The surface to cover is a short helix near the N-terminus of a bacterial hexapeptide transferase, together with the loops on either side of it. The helix is rich in phenylalanine and aliphatic side chains, while the loops mix leucines with polar and positively charged residues.

Target sequence: MRFAWSFFSVLVFALPGRQLSFVRVFLLRLFGATIGKKVLICSGVHVWFPWKLKIGDFSAIGRSVEIYNYGFVEIGSNTVISQYSYLCTASHDYVSRTMNFYSKPIIIGQYVWIAAYAMIMPGVHVGDGSVIGARSVLTKSSDPWLVYSGLPAKKIKPRNLCN

Starting minibinder, 66 residues: PPFTDDDFEQALTFMTPRQQRKARRAMRKFRAKLKRKGLSPLERNFLEFFFAAAIVLAAQEENRRQ

In silico complex, binder last:
């Protein structure tokens, strides 16, 4: 399954245009991903393991987003992950002499905005309504409805929605 | 199913209204033909997916020539 996924995903996800989102969604579902309705998946998105991915309704995955999902990745509904962001579920334990490989899931809530070029580290839970600023690295779970930014990302302010 | 009605409608939103009408008509006719063949629901879903992809590519080619 992994080799077949690698072959077909390279071909399909390289094709330009948001019009081909349904082709990318079709292939992901065929390989075991749970993808909600009206999900937009842009070109260049890289999903390592489709069967370890869940995306809720009305969410969008921007161009060239990397989903490094050795651990499970869940993305809630009405959530936007902007271009070039990186969801990293795995690393090596650098305090071990053998540099043991480990993975921890990433859970992204609903109504979240992860801005461009952001990185989400293993085991992080992104609270509902969180905003993660561009080029930020979120190393710890975020509280809901707050704006985080920086390297490492820190609380900046409440997310105040306009009517 | 791997290909849903919502997927088809989403793909249409990137087309002109004229192209959308043509696409819906073509898919409706194609589905009618599939009903006569006694195919399983999954087989029909795959064929509808491939037909939808052909429709999108044809619309993209039409736009390129203009």
């Amino acid at each position: 399954m992994r080799f077949a996924w690698s072959f077909f995903s390279v071909l399909v996800f390289a094709l330009p245009g948001r019009q081909l989102s349904f082709v990318r969604v079709f292939l992901l579902r065929l390989f075991g991903a749970t993808i909600g309705k009206k999900v937009l998946i842009c070109s260049g998105v890289h999903v390592w393991f489709p069967w370890k991915l869940k995306i809720g309704d009305f969410s969008a995955i921007g161009r060239s987003v990397e989903i490094y999902n050795y651990g499970f990745v869940e993305i809630g509904s009405n959530t936007v992950i902007s271009q070039y962001s990186y969801l990293c579920t795995a690393s090596h334990d650098y305090v071990s002499r053998t540099m043991n490989f480990y993975s921890k899931p990433i859970i992204i809530g609903q109504y979240v905005w992860i801005a461009a070029y952001a990185m989400i580290m293993p085991g992080v839970h992104v609270g509902d309504g969180s905003v993660i600023g561009a080029r930020s690295v979120l190393t710890k779970s975020s509280d809901p409805w707050l704006v985080y930014s920086g390297l490492p990302a820190k609380k900046i302010k409440p997310r105040n929605l306009c009517n | 199913p791997p290909f849903t009605d919502d997927d088809f409608e989403q793909a249409l939103t990137f087309m002109t209204p004229r192209q959308q009408r043509k696409a819906r008509r073509a898919m409706r006719k194609f589905r009618a033909k599939l009903k006569r063949k006694g195919l399983s629901p999954l087989e029909r879903n795959f064929l509808e997916f491939f037909f939808a992809a052909a429709i999108v590519l044809a619309a993209q080619e039409e736009n390129r020539r203009q």

All structures and binding outcomes here are computed, and none has been measured. The starting binder has no reliably predicted position on the target. It serves as the current lead until a design improves on it, and every substitution is made in whichever binder is the current lead.

The first design makes K37L in the loop between binder helices 2 and 3, where the lysine has no assignable contacts. Predicted affinity is essentially unchanged, so K37 stays. The binder's placement remains uncertain, leaving no interface to interpret.

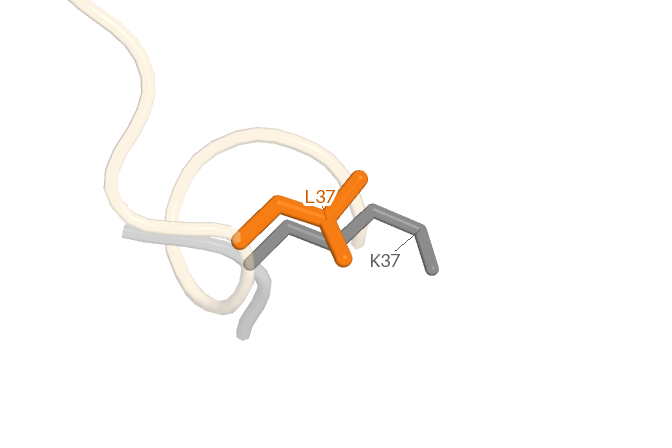
K37L, with the old side chain gray and the new one orange; target residues, blue in these close-ups, are too distant to appear here. In every panel, a dashed line is a polar contact in that particular model; the text counts only contacts that most of the models share.

F3M changes the binder's N-terminal loop, where the phenylalanine likewise has no defined partner. Predicted affinity decreases, and F3 is kept. The methionine version has no dependable placement either, so contacts cannot explain the loss.

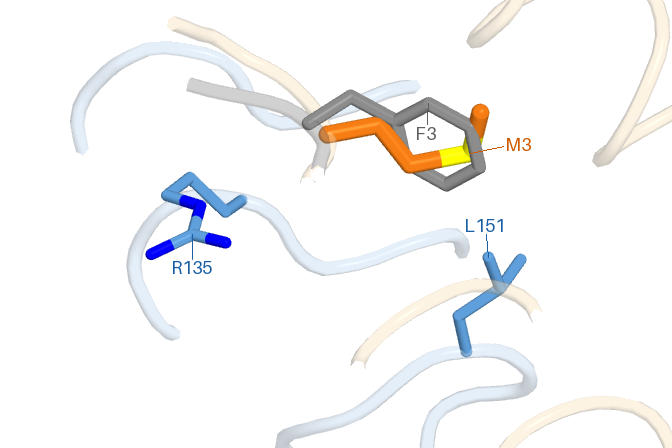
F3M, with the old binder laid onto the new pose, beside target R135 and L151.

F49V replaces a helix 3 phenylalanine, also without assignable contacts, with a smaller, branched side chain. Predicted affinity increases, making this the current lead. The binder now has a well-defined position, with V49 against target F22, V23 and F26. A compact hydrophobic residue probably fits among those side chains more easily than another ring.

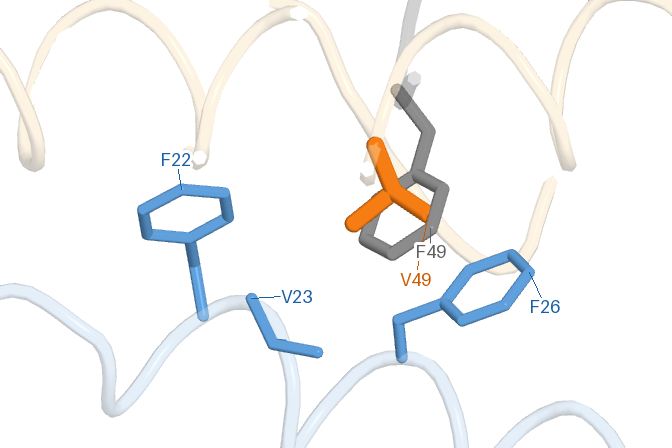
F49V with target F22, V23 and F26.

Next door, E48T replaces a glutamate that makes no consistent contact with the target. Predicted affinity decreases and the substitution is dropped. The binder's placement becomes uncertain again. No direct contact accounts for this, though threonine is a poorer helix former than glutamate and may unsettle helix 3.

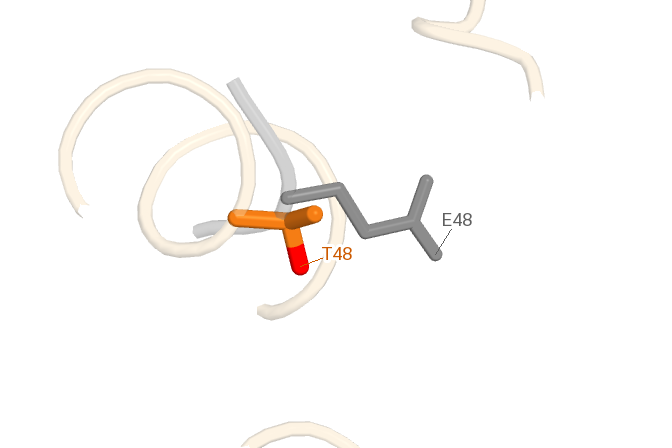
E48T, with no target residue near enough to draw.

A52S adds a hydroxyl to a helix 3 alanine that rests against target F22. The result is a decrease in predicted affinity, so alanine stays. The complex is no longer modelled with confidence, perhaps because burying a hydroxyl against a phenyl ring costs it its hydrogen bonds to water.

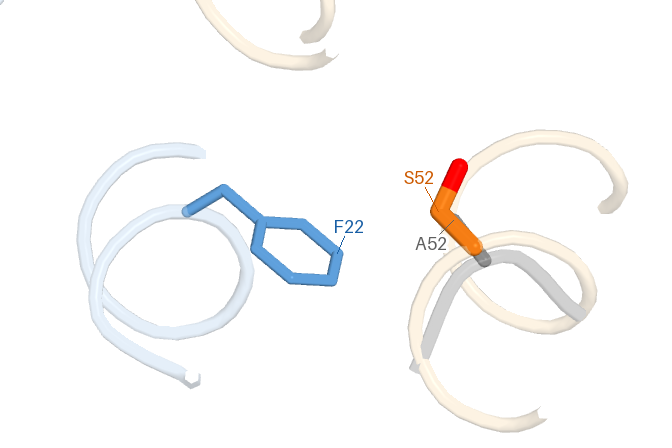
A52S with target F22.

F46W and V49A come together in helix 3, where F46 touches target F26 and L30, and V49 touches target F22, V23 and F26. Predicted affinity decreases sharply, and neither is kept. No clear binding mode remains. Tryptophan could crowd the interface and alanine could leave a gap, but this design cannot separate those effects.

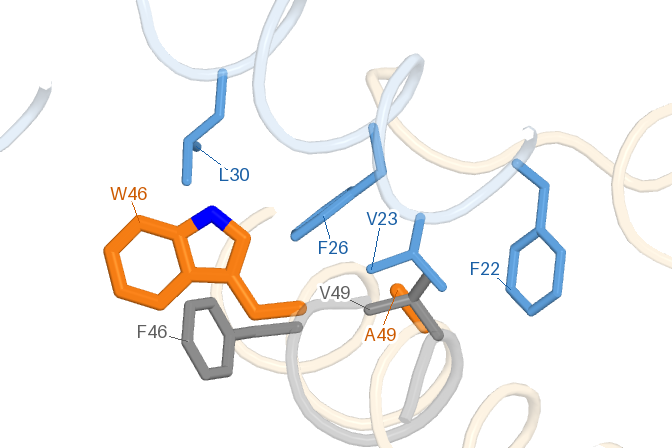
F46W and V49A with target F22, V23, F26 and L30.

Another design pairs F3Y with N45R. In the current lead, the loop residue F3 lies against target F22 and F26, while N45 in helix 3 only grazes target F26. There is a large decrease in predicted affinity, and both are discarded. The binder loses its defined position. A new hydroxyl or a long charged side chain might each be unwelcome beside the target's rings, and either or both could be responsible.

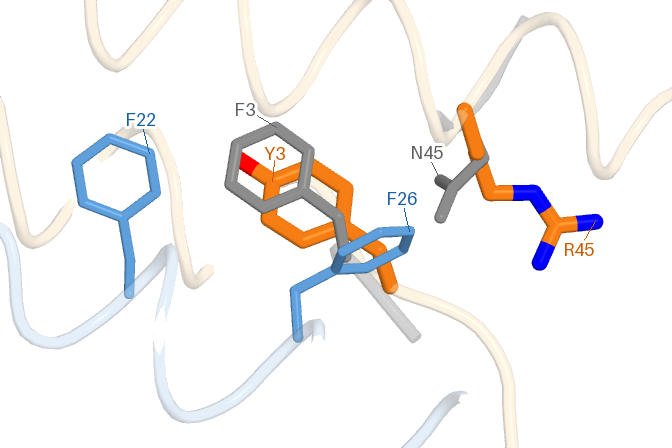
F3Y and N45R with target F22 and F26.

E43M replaces a glutamate early in helix 3 that has no persistent target partner. Predicted affinity increases, and M43 joins V49 in the current lead. The methionine makes no persistent contact either, so the interface does not explain the gain. An effect on the binder's own fold is one possibility.

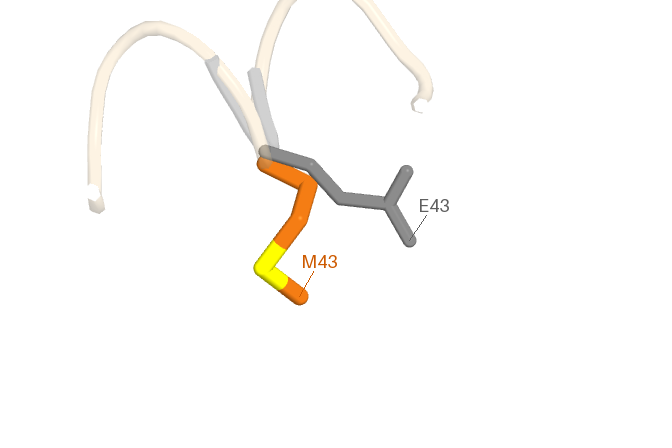
E43M, with no target residue within drawing range.

In helix 1, Q10F replaces a glutamine that brushes target K38. Predicted affinity holds about level, and the current lead is unchanged. The new ring lies against target K38 and L40, but binder V49 loses its contact with target V23. The gain in one place may offset the loss in the other.

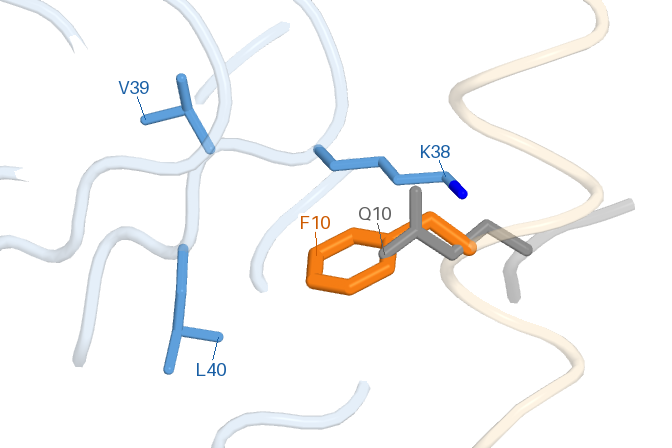
Q10F with target K38, V39 and L40.

F46Y adds a hydroxyl to the helix 3 ring that, in the current lead, contacts target F26. Predicted affinity decreases steeply, so F46 stays. The binder can no longer be placed reliably. Such a large response to one hydroxyl suggests that the ring's surroundings are too tight or too nonpolar for it.

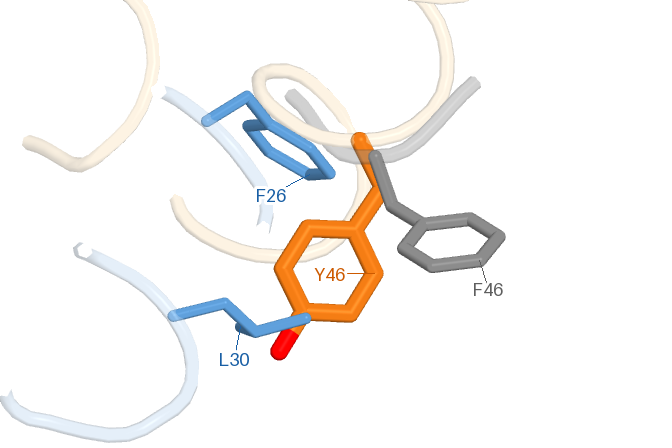
F46Y with target F26 and L30.

Toward the far end of helix 3, Q60M replaces a glutamine that hydrogen-bonds to target Q19. Predicted affinity increases, and this design becomes the current lead. Methionine now lies against target Q19, and binder L57 gains a contact with target L20. An exposed hydrogen bond competes with water and is often worth little, so broader packing along this loop is plausibly the better trade.

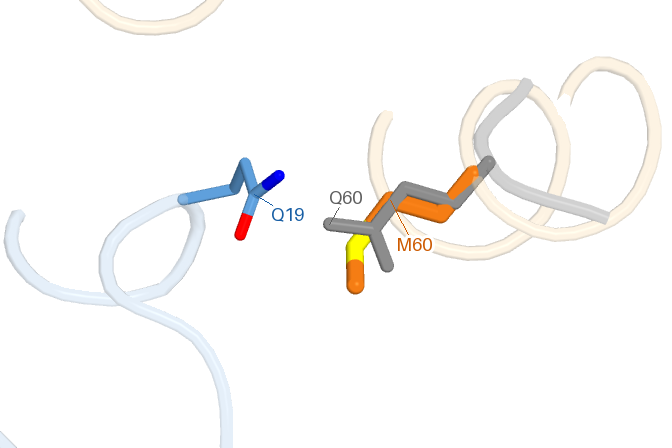
Q60M with target Q19.

V56I and L57F enlarge adjacent helix 3 residues: V56 contacts target Q19, L20 and F22, and L57 contacts target L20. The pair brings a large decrease in predicted affinity and is dropped. I56 keeps the valine's partners, F57 has no stable target contact, and binder Q10 settles against target K38. The extra bulk may shift the binder, though neither substitution can be blamed individually.

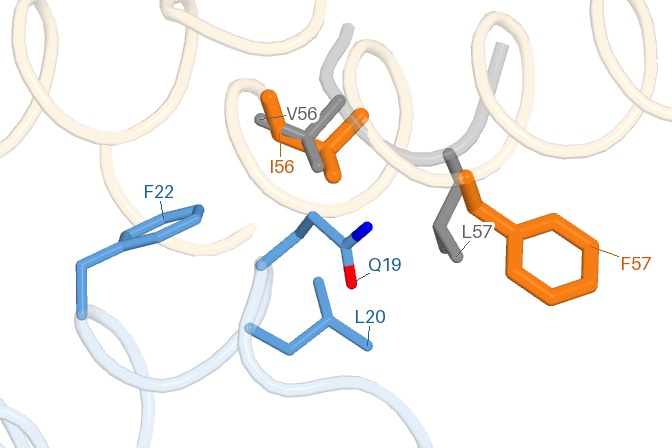
V56I and L57F with target Q19, L20 and F22.

F46Y is now made in the current lead carrying M60, where F46 touches target F26 and L30. Predicted affinity decreases greatly, and phenylalanine is retained. This time the binder stays in place and tyrosine touches the same residues, so the contacts do not explain the drop. The cost of burying a hydroxyl remains a reasonable guess.

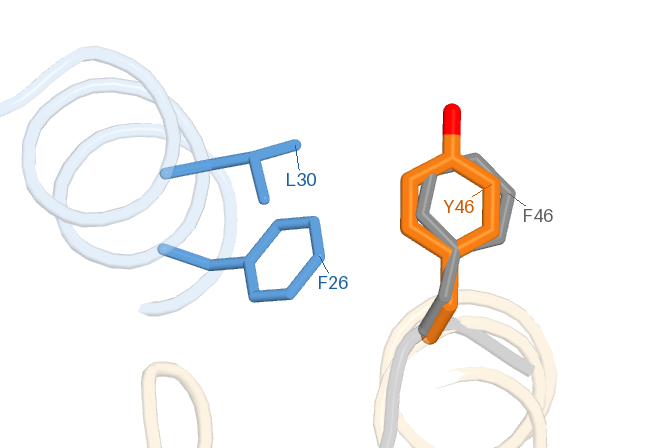
F46Y beside target F26 and L30.

A53V enlarges a helix 3 alanine that sits just within reach of target L20, F22 and V23. Predicted affinity decreases, so A53 stays. Valine presses against target F22, while binder V49 loses that same partner and binder L57 loses target L20. Elsewhere, binder D6 and Q10 pick up target K37 and K38, respectively. The larger side chain seems to act as a wedge, tipping the binder toward its helix 1 side.

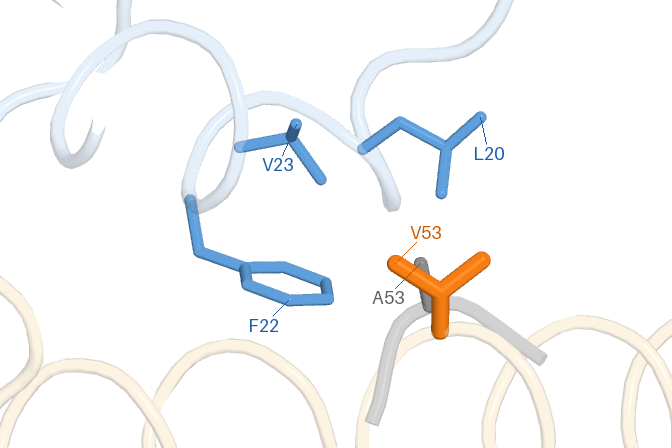
A53V with target L20, F22 and V23.

A53R and V56M alter the same face of helix 3, where A53 lightly contacts target L20, F22 and V23, and V56 rests on target Q19, L20 and F22. Predicted affinity decreases by a wide margin, and both are rejected. There is no trustworthy model of the complex. Arginine would fit the idea that position 53 has little room, but the methionine may contribute too.

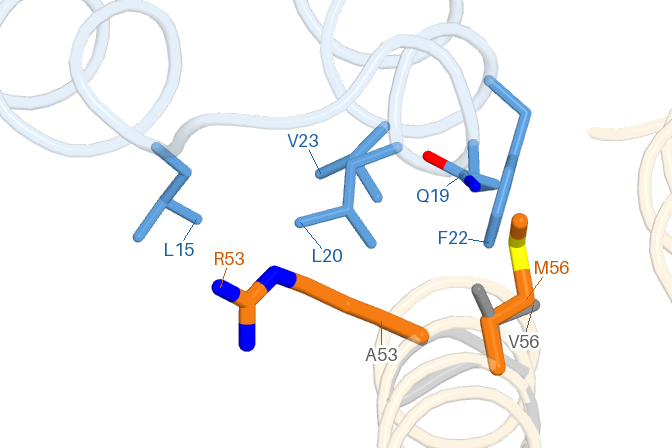
A53R and V56M, laid onto the earlier design's pose, with target L15, Q19, L20, F22 and V23.

In helix 2, R36K exchanges an arginine that has no regular contact with the target. Predicted affinity hardly moves, and the current lead keeps R36. Lysine also stays off the interface and preserves the charge, which probably explains the indifference.

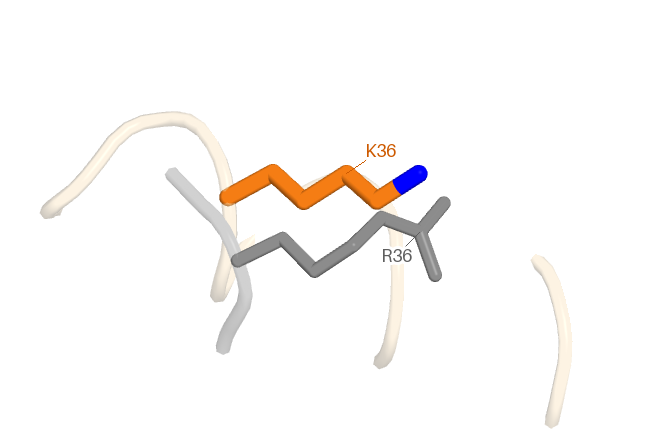
R36K, with no target residue close enough to show.

F46N puts a small amide in place of the helix 3 ring that meets target F26 and L30. A large decrease in predicted affinity follows, and the substitution is discarded. The binder's position becomes unresolved. Together with the tyrosine designs, this suggests that position 46 needs a nonpolar side chain, since both a smaller and a larger polar replacement fare badly.

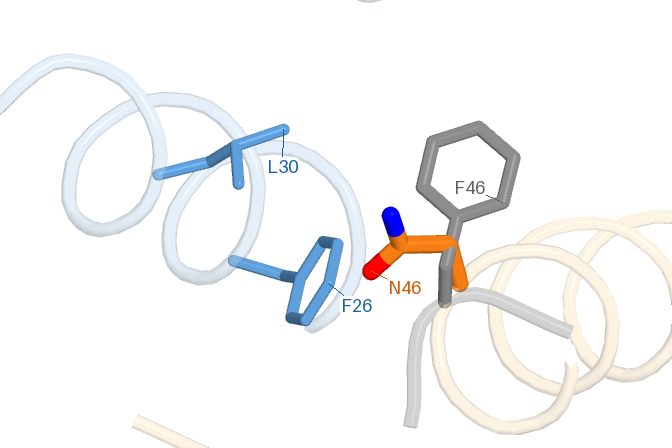
F46N with target F26 and L30.

Q10F is next combined with M15F. In the current lead, Q10 in helix 1 skims target K38, and M15 in the following loop has no lasting target contact. Predicted affinity increases greatly, and both are carried forward. F10 lies against target K38 and L40, F15 meets target Q19, and binder F14 gains a contact with target R18. The rings probably extend the interface by covering leucine and the hydrocarbon stems of these polar side chains. Q10F alone made little difference in an earlier lead, but M15F is never tested alone, so the gain could come from F15 or from the combination.

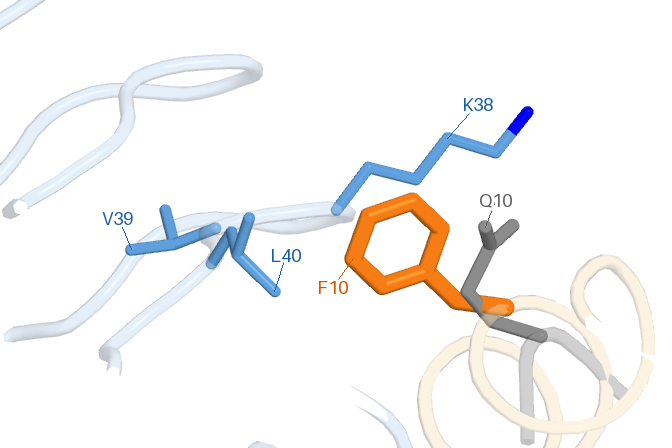
Q10F with target K38, V39 and L40.

That design is the best overall. It carries Q10F, M15F, E43M, F49V and Q60M, with a confidently modelled interface and far higher predicted affinity than the starting binder.

Final sequence: PPFTDDDFEFALTFFTPRQQRKARRAMRKFRAKLKRKGLSPLMRNFLEVFFAAAIVLAAMEENRRQ

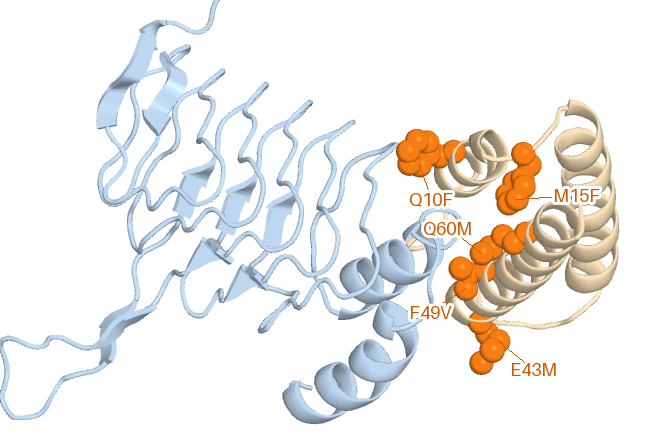
The whole final complex, with the target pale blue, the binder pale orange and the side chains that differ from the start as orange spheres.

Against this target, the predictions favor a closely fitted hydrophobic face over target F22 and F26. Binder helix 3 supplies much of it, with phenylalanine at 46, a compact valine at 49, and alanines at 52 and 53, where space appears limited. Binder F3 and A11 help cover the same patch. Further along helix 3, V56, L57 and M60 provide nonpolar, nonaromatic packing over the target's Q19 and L20 loop.

At the edges, the favored design has aromatic residues at binder positions 10, 14 and 15, covering target K38 and L40 on one side and target R18 and Q19 on the other. Target R29 forms a modelled salt bridge with binder D7 and a hydrogen bond with the backbone of binder P2, although no substitution tests their value.

The predictions argue against polar groups at binder positions 46 and 52, extra bulk at 53, enlarging 56 and 57 together, and threonine at 48. They favor keeping the center nonpolar, with small side chains where helix 3 runs closest to the target, and placing added rings at the rim.